# Editing a minibinder against a peptide ABC transporter substrate-binding protein

The target is a peptide ABC transporter substrate-binding protein from Gammaproteobacteria, or possibly one domain of it.

Target sequence: MKSIPERDWKRIRDLKDELLNVACEQIFQRIEKLSADRAGQQHKTYLELYTLIKEEDKAIADMFDGLSRNSAFFKIAALKHNGVLTDKQMELFSEETQAVVKELCQFRR

Starting minibinder, 72 residues: SDDERVYILMQGLEDAQDDFFNSDEGKPSEQDIYDKIDALMKKYPGHAKDIKELRDDFRERVRRKRRRRRRQ

Structure prediction before any mutation:
């Protein structure tokens, strides 16, 4: 079968909103860290923040835009690659899905 | 099944190829793509013919890209 098992499709659909909040929280943590170093370089830091948001928006789209049964393996791989989906959450998927996602993640690096 | 898994993974390799062609930074590199394809071929020797076709198609795409650059 070319697409994700239906149980795993339901599983990623159920996790989607939580995972989006995790991804955004990680971005906020990066914003806070970058902003904390602004003393003496406020203009440079502002420009770096703009770039950070632009690049993180691309990563958000990669993980969440166009989620479908056909794209689900690739979205789960993106979520794992970006450190949004944890190893424990990966265990919620079938062994077949875990194996495919692991291989797809290797293709990203 | 292995057939379904290999089909999905070959799609993942095509996506990695597209990343190569869309990147100006040289990541992934051409060799990174060959290494990934060769690793998949080792894991799934029963699908080596299909995976080799993917490799040959990638090589031809690279050759076309390089011809366009030389004309400029």
């Amino acid at each position: 079968m070319k697409s994700i098992p239906e149980r795993d499709w339901k599983r990623i659909r159920d996790l989607k909103d939580e995972l989006l909040n995790v991804a955004c929280e990680q971005i906020f943590q990066r914003i806070e860290k970058l902003s904390a170093d602004r003393a003496g370089q406020q203009h440079k830091t502002y420009l770096e923040l703009y770039t950070l948001i632009k690049e993180e928006d691309k990563a958000i789209a990669d993980m969440f835009d166009g989620l479908s049964r056909n794209s689900a393996f690739f979205k789960i791989a993106a979520l794992k690659h970006n450190g949004v989906l944890t190893d424990k959450q990966m265990e919620l998927f079938s062994e077949e899905t875990q194996a495919v996602v692991k291989e797809l993640c290797q293709f990203r690096r | 099944s292995d057939d379904e898994r290999v089909y999905i993974l070959m799609q993942g390799l095509e996506d990695a190829q597209d990343d190569f062609f869309n990147s100006d930074e040289g990541k992934p590199s051409e060799q990174d793509i060959y290494d990934k394809i060769d690793a998949l071929m080792k894991k799934y020797p029963g699908h080596a013919k299909d995976i080799k076709e993917l490799r040959d198609d990638f090589r031809e795409r690279v050759r076309r890209k390089r011809r366009r650059r030389r004309r400029q």

All structures and changes in binding described here are predicted by a computational model, and none is measured.

## Trial 1: Arg5Phe + Leu9Val + Lys36Trp

Arg5Phe + Leu9Val + Lys36Trp is predicted to destabilize the complex, so the starting design remains the current lead.

In the binder's first helix, Leu9 originally rests against the target's Glu103, Leu104 and Phe107, while Arg5 grazes target Glu96, Ala99 and Val100. Binder Lys36, in the second helix, also lies against target Phe107. The variant has no reliable placement, so its contacts are unknown. Valine has less reach than leucine, and the other edits replace flexible, charged chains with bulky rings. Any of these could spoil the fit.

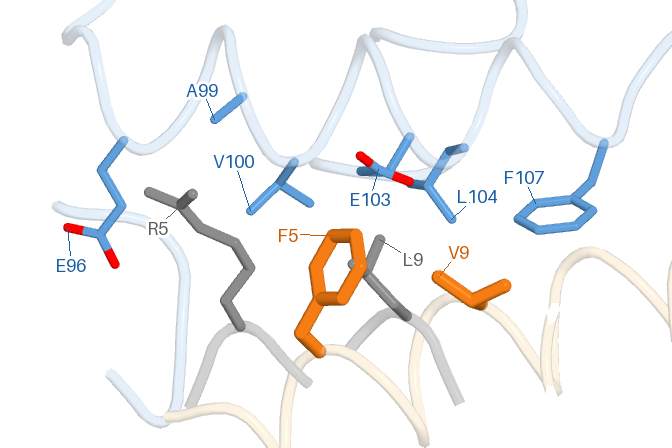
Leu9Val and Arg5Phe near target Val100, Glu103, Leu104 and Phe107, with old side chains in gray, new ones in orange and target residues in blue. The close-ups each come from a single predicted structure, whose polar contacts are dashed; some don't hold up in repeat predictions, and the text doesn't count them.

## Trial 2: Pro28Leu

According to the prediction, Pro28Leu makes the binder far better at holding the target, and this variant becomes the current lead.

Pro28 sits in the loop between the binder's first two helices and has no consistent contact with the target. Leucine there reaches target Phe107, a ring already met by binder Leu9, Leu13 and Lys36. Covering more of this hydrophobic surface is a likely source of the gain. Elsewhere, binder Ile8 picks up target Phe74, while binder Tyr7 loses its contact with target Lys2.

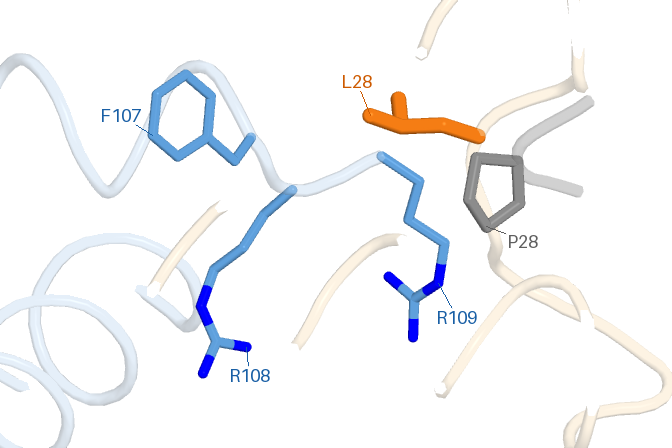
Pro28Leu with target Phe107, Arg108 and Arg109.

## Trial 3: Asp15Gln + Asp19Arg

For the Asp15Gln + Asp19Arg variant, predicted affinity rises relative to the current lead, and both edits are carried forward.

Both positions lie in the binder's first helix. Asp15 only brushes target Phe74, whereas the longer, neutral glutamine settles against the ring. Binder Asp19 has no regular partner, but arginine there lies along target Arg108. This brings positive charges together, although arginines can stack their flat ends despite the repulsion. Greater reach may help at either position, and the trial does not separate their contributions.

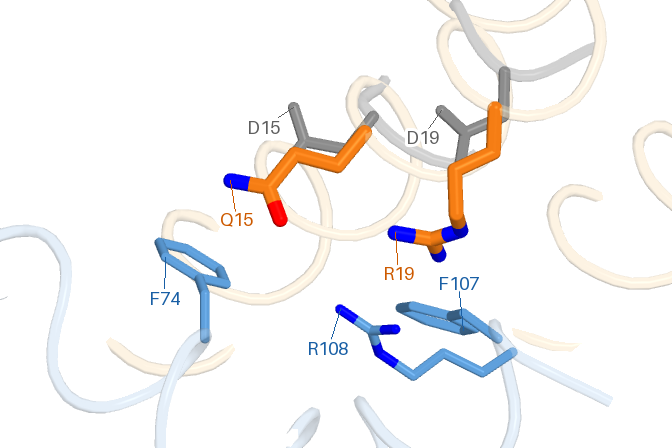
Asp19Arg and Asp15Gln with target Phe74, Phe107 and Arg108.

## Trial 4: Arg19Leu

Arg19Leu greatly destabilizes the modelled complex, and the current lead keeps its arginine.

Leucine still touches target Arg108 and removes the pairing of like charges. Binder Lys36 even gains a hydrogen bond to the backbone of target Gln106. These contacts do not explain the loss. Arginine's length and hydrogen-bonding tip may suit this end of the target in a way that a plain hydrocarbon cannot.

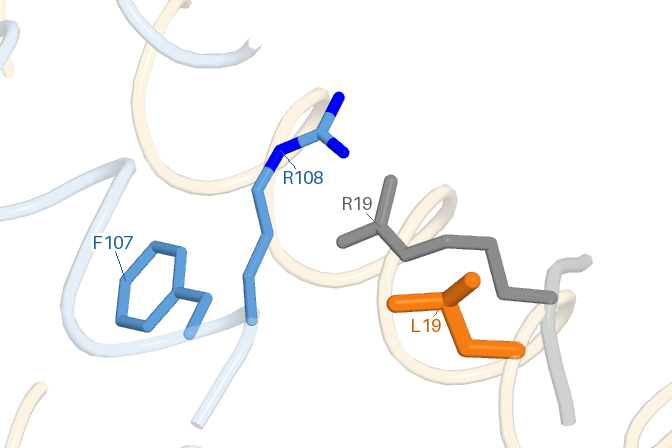
Arg19Leu beside target Phe107 and Arg108.

## Trial 5: Leu9Arg + Gln11Val + Arg19Gln

With Leu9Arg + Gln11Val + Arg19Gln, the binder is predicted to be far worse at holding the target. None of the edits is kept.

In the current lead, binder Leu9 fits against target Glu103, Leu104 and Phe107, binder Gln11 against target Phe74, and binder Arg19 against target Arg108. The variant cannot be positioned with confidence. Putting a charge into the largely hydrophobic surroundings of position 9 could be costly, but so could shortening position 11 or giving up arginine at 19.

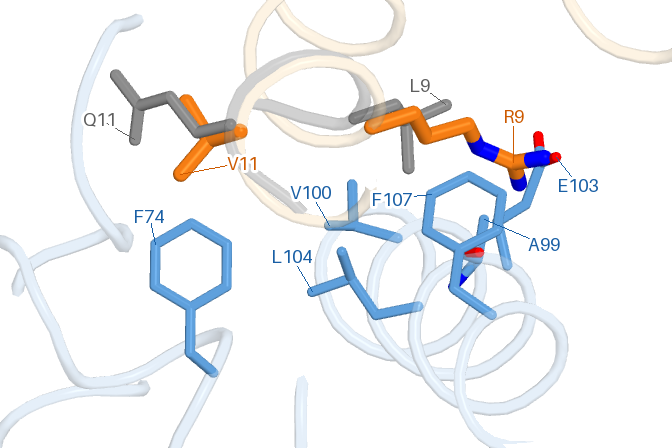
Leu9Arg and Gln11Val laid onto the earlier design's pose, with target Phe74, Glu103, Leu104 and Phe107.

## Trial 6: Ile8Phe

Computed affinity falls sharply for Ile8Phe, so the current lead stands.

Ile8, in the binder's first helix, nestles against the target's Phe73 and Phe74. With phenylalanine in its place, no dependable bound arrangement emerges. Both side chains are hydrophobic, which suggests a problem of shape: a large, rigid ring may not fit where a compact aliphatic chain does.

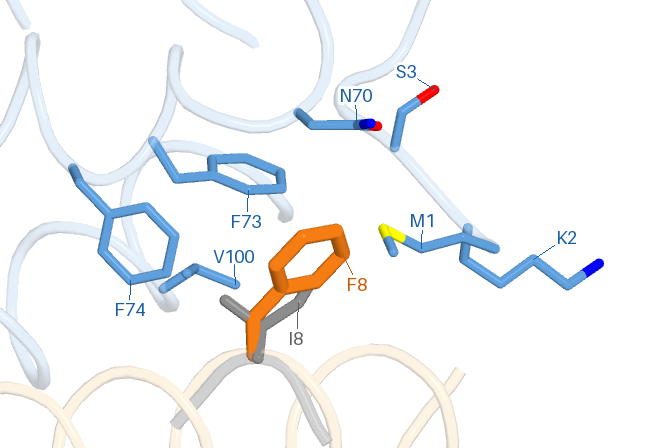
Ile8Phe among target residues including Met1, Phe73, Phe74 and Val100.

## Trial 7: Lys43Tyr

The predicted outcome of Lys43Tyr is a much less stable complex, and the edit is dropped.

From the binder's second helix, Lys43 lies against target Glu103 and forms a salt bridge with it. Tyrosine is neutral and cannot supply that charge pairing. Losing the bridge is a plausible cause, though the variant's placement is too uncertain to show whether the ring's bulk also matters.

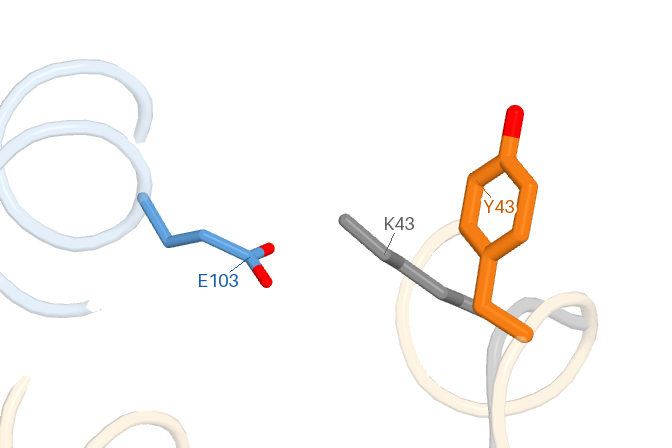
Lys43Tyr laid onto the earlier design's pose, with target Glu103.

## Trial 8: Ile8Leu + Arg19Trp

In the model, Ile8Leu + Arg19Trp makes the binder much worse at holding the target, and neither edit is retained.

Binder Leu8 keeps isoleucine's contacts with target Phe73 and Phe74 and adds target Val100, which binder Arg5 lets go. Binder Trp19 stays against target Arg108, and binder Lys36 gains a hydrogen bond to the backbone of target Gln106. Little here accounts for so large a drop. The Arg19Leu result makes the loss of arginine the likelier cause, although this trial does not isolate it.

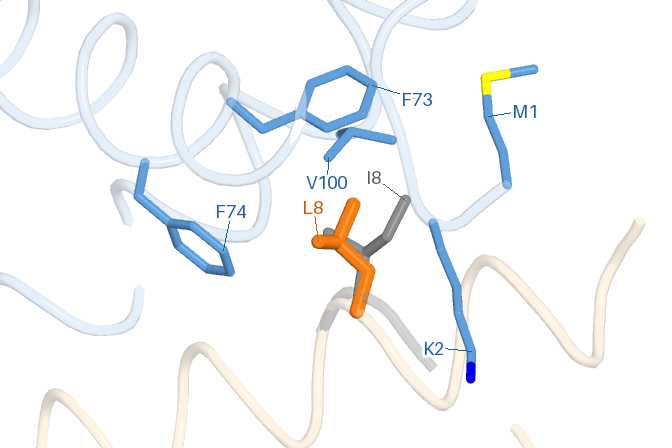
Ile8Leu with target Phe73, Phe74 and Val100.

## Trial 9: Glu4Ala + Tyr7Met + Ile8Leu

For Glu4Ala + Tyr7Met + Ile8Leu, predicted affinity stays about level, and the current lead is unchanged.

Near the start of the binder's first helix, Ala4 still touches target Met1 but lacks the hydrogen bond that glutamate makes to its backbone. Binder Met7 gives up tyrosine's contact with target Lys2. Meanwhile, binder Leu8 again adds target Val100, and binder Arg5 gains a salt bridge with target Glu103. The gains and losses may cancel, or each may be small. In this combination, at least, leucine is tolerated at position 8.

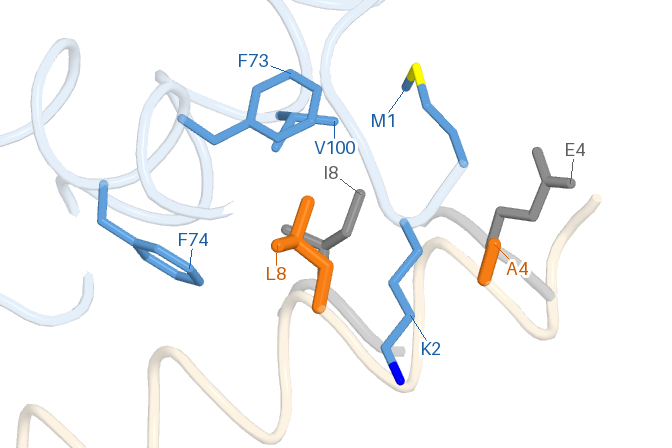
Ile8Leu and Glu4Ala with target Met1, Lys2, Phe73, Phe74 and Val100.

## Trial 10: Glu4Ser + Tyr7Arg + Gln11Glu

Glu4Ser + Tyr7Arg + Gln11Glu is predicted to stabilize the complex, and all three edits join the current lead.

Binder Ser4 loses glutamate's hydrogen bond and only skims target Met1 and Lys2. Binder Arg7 grazes target Met1, where tyrosine leans on target Lys2. Binder Glu11 rests on target Phe74, as glutamine does. These lighter contacts leave the improvement unexplained. One possibility is that Arg7 and Glu11, a helical turn apart, attract each other and steady the binder's own helix, but no single edit can be credited.

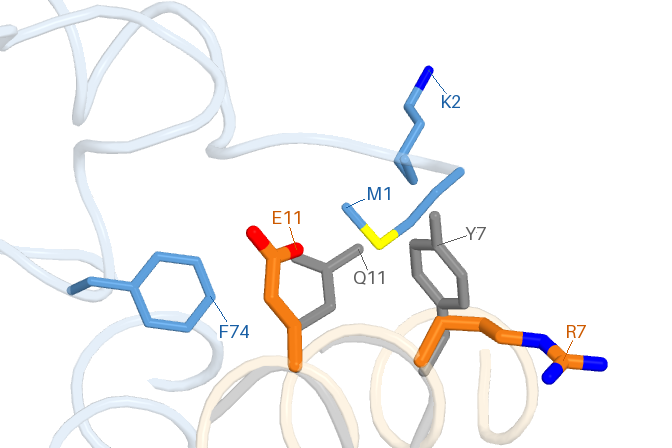
Gln11Glu and Tyr7Arg with target Met1, Lys2 and Phe74.

## Trial 11: Arg7Gln

According to the prediction, Arg7Gln leaves the binder about as good at holding the target as before. The current lead keeps Arg7.

Glutamine trades a faint touch on target Met1 for firmer contact with target Lys2. Binder Ser4 gains a hydrogen bond to the backbone of target Met1, and binder Arg5 a salt bridge with target Glu103. These additions bring no clear benefit. The result also argues against a charge pair between binder positions 7 and 11 being essential.

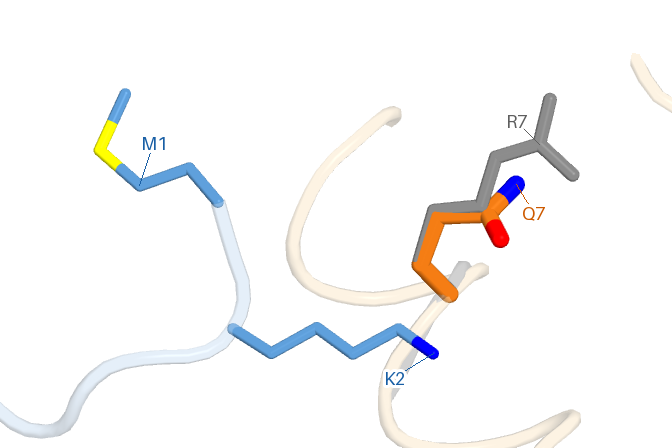
Arg7Gln next to target Met1 and Lys2.

## Trial 12: Gln15Met

Modelled affinity for the Gln15Met variant is about level with the current lead, which retains glutamine.

Both side chains lie against target Phe74. They are similar in length, and methionine's greater hydrophobicity brings no evident advantage. Reaching the ring may matter more here than whether the tip is polar.

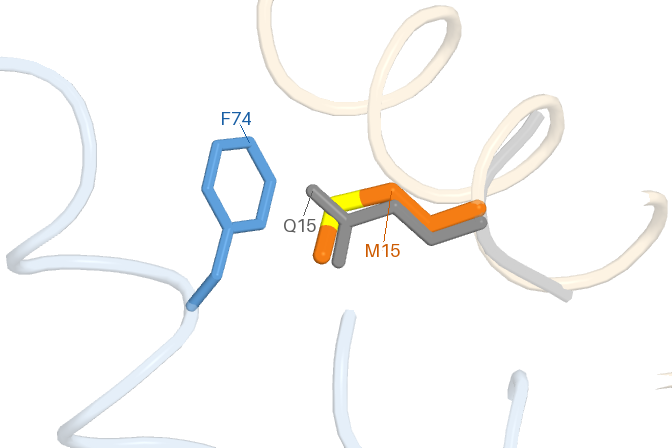
Gln15Met beside target Phe74.

## Trial 13: Arg5Met

Arg5Met strongly destabilizes the predicted complex and is not kept.

Binder Arg5 makes only glancing contact with target Ala99, Val100 and Glu103, while methionine sits more snugly on the first two. Farther away, however, binder Gly26 loses its backbone hydrogen bond with target Arg109, and binder Leu28 comes off target Phe107 and Arg108. Arginine's charge, near the target's glutamates, may help to orient the binder so that its loop can engage. Closer local packing does not appear to make up for these distant losses.

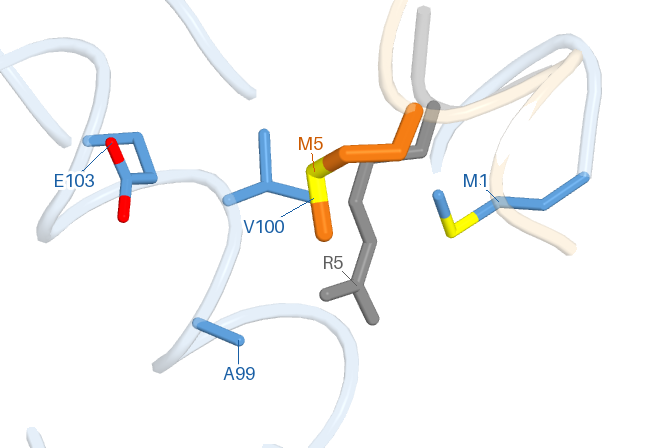
Arg5Met with target Met1, Ala99, Val100 and Glu103.

## Trial 14: Leu13Phe + Glu25Thr

Leu13Phe + Glu25Thr is computed to make the binder far worse at holding the target, so both edits are discarded.

In the binder's first helix, Phe13 meets target Phe107 as leucine does. In the loop, Thr25 loses glutamate's light touch on target His81. Binder Lys36 gains a hydrogen bond to the backbone of target Gln106, and binder Lys43 and Tyr44 add contacts with target Glu103.

Against that, binder Arg19 leaves target Arg108, binder Gly26 loses its bond to target Arg109, and binder Leu28 leaves target Phe107. The larger ring may crowd its neighbours, or threonine may reshape the loop.

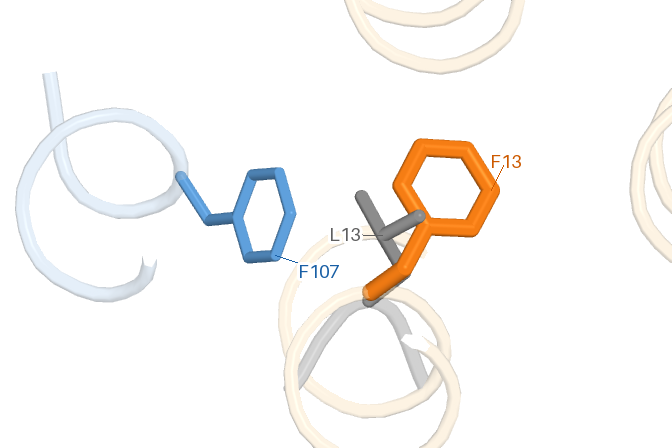
Leu13Phe beside target Phe107.

## Trial 15: Ser4Gln + Arg5Tyr + Leu28Tyr

For Ser4Gln + Arg5Tyr + Leu28Tyr, predicted affinity falls, and the current lead stays in place.

Binder Gln4 forms a hydrogen bond to the backbone of target Met1, and binder Tyr5 rests on target Val100, both replacing faint contacts. Binder Leu28 spans target Phe107, Arg108 and Arg109, but tyrosine there retains only the last. Binder Gly26 loses its bond to target Arg109, and binder Leu9 slips off target Leu104. Binder Lys36 exchanges its contact with target Gln106 for a hydrogen bond to the backbone of target Arg109. A loosened loop again seems a likely cause, though the edit at either 5 or 28 could produce it.

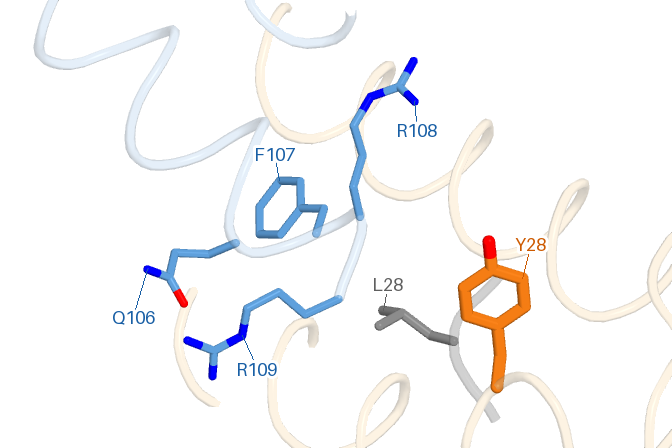
Leu28Tyr with target Gln106, Phe107, Arg108 and Arg109.

## Trial 16: Arg7Glu

Arg7Glu leaves the predicted stability of the complex essentially unchanged and is not adopted.

Binder Arg7 only just reaches target Met1, and glutamate has no lasting contact with the target. Since even reversing the charge has little effect, position 7 probably contributes little at this edge of the interface.

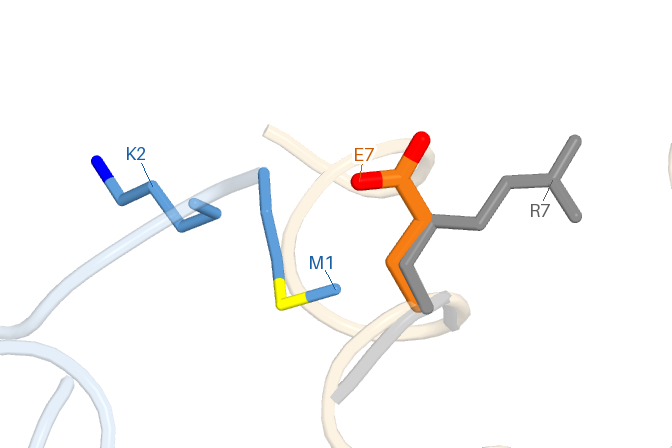
Arg7Glu with target Met1 and Lys2.

## Trial 17: Gln15Thr + Gly26Glu

The prediction for Gln15Thr + Gly26Glu is a binder far worse at holding the target, and neither edit is carried forward.

The shorter threonine loses glutamine's contact with target Phe74. Binder Glu26 lacks glycine's backbone-to-backbone hydrogen bond with target Arg109 and merely brushes target His81, Arg108 and Arg109. Binder Leu28 parts from both of those arginines, and binder Arg19 loses a hydrogen bond to the backbone of target Phe107. A new salt bridge between binder Arg5 and target Glu96 does not compensate. Glycine may permit a loop shape that glutamate disfavors, although the lost reach at position 15 may also count.

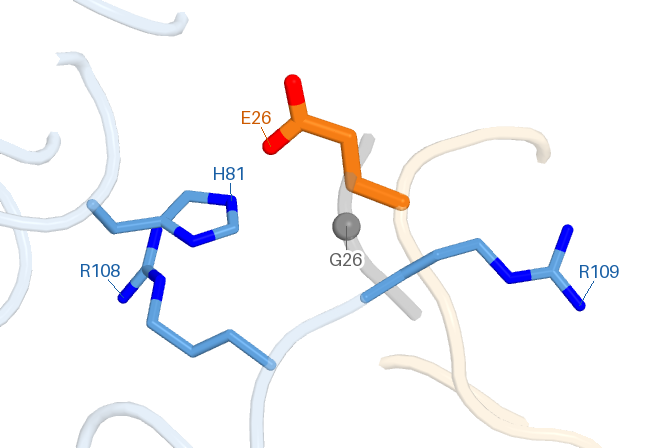
Gly26Glu with target His81, Arg108 and Arg109.

## Glu4Ser + Tyr7Arg + Gln11Glu + Asp15Gln + Asp19Arg + Pro28Leu

The best design overall comes from trial 10 and includes the edits from trials 2 and 3. It is predicted to bind far better than the starting design, and its interface is modelled with confidence.

Final sequence: SDDSRVRILMEGLEQAQDRFFNSDEGKLSEQDIYDKIDALMKKYPGHAKDIKELRDDFRERVRRKRRRRRRQ

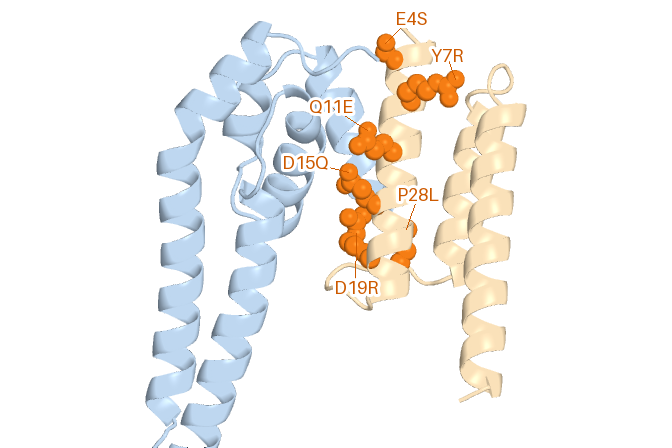
The whole final complex, with the target in pale blue, the binder in pale orange and the side chains that differ from the start as orange spheres.

## What this target wants from a binder

The predictions favor aliphatic cover for the target's phenylalanines. Binder Leu9, Leu13 and Leu28, together with Lys36, surround target Phe107. Target Phe73 and Phe74 take isoleucine at binder position 8, with leucine tolerated in one combination. Target Phe74 also meets side chains long enough to reach it: glutamate or glutamine at binder position 11, and glutamine or methionine at 15.

Around these patches, the predictions favor keeping binder Lys43 for its salt bridge with target Glu103, and binder Arg5 despite its light contacts. At the target's C-terminal tail, they favor binder Arg19, which lies along target Arg108 and hydrogen-bonds to the backbone of target Phe107, and a binder loop whose Gly26 pairs with the backbone of target Arg109. Binder position 7 accepts varied side chains, and position 4 appears fairly permissive.

The predictions argue against new aromatic rings at this interface: every variant that adds one fares worse, although only Ile8Phe and Lys43Tyr test this alone. They also argue against replacing binder Arg19 just to relieve a like charge, and against gaining local contacts at the cost of the loop's hold on target Phe107, Arg108 and Arg109.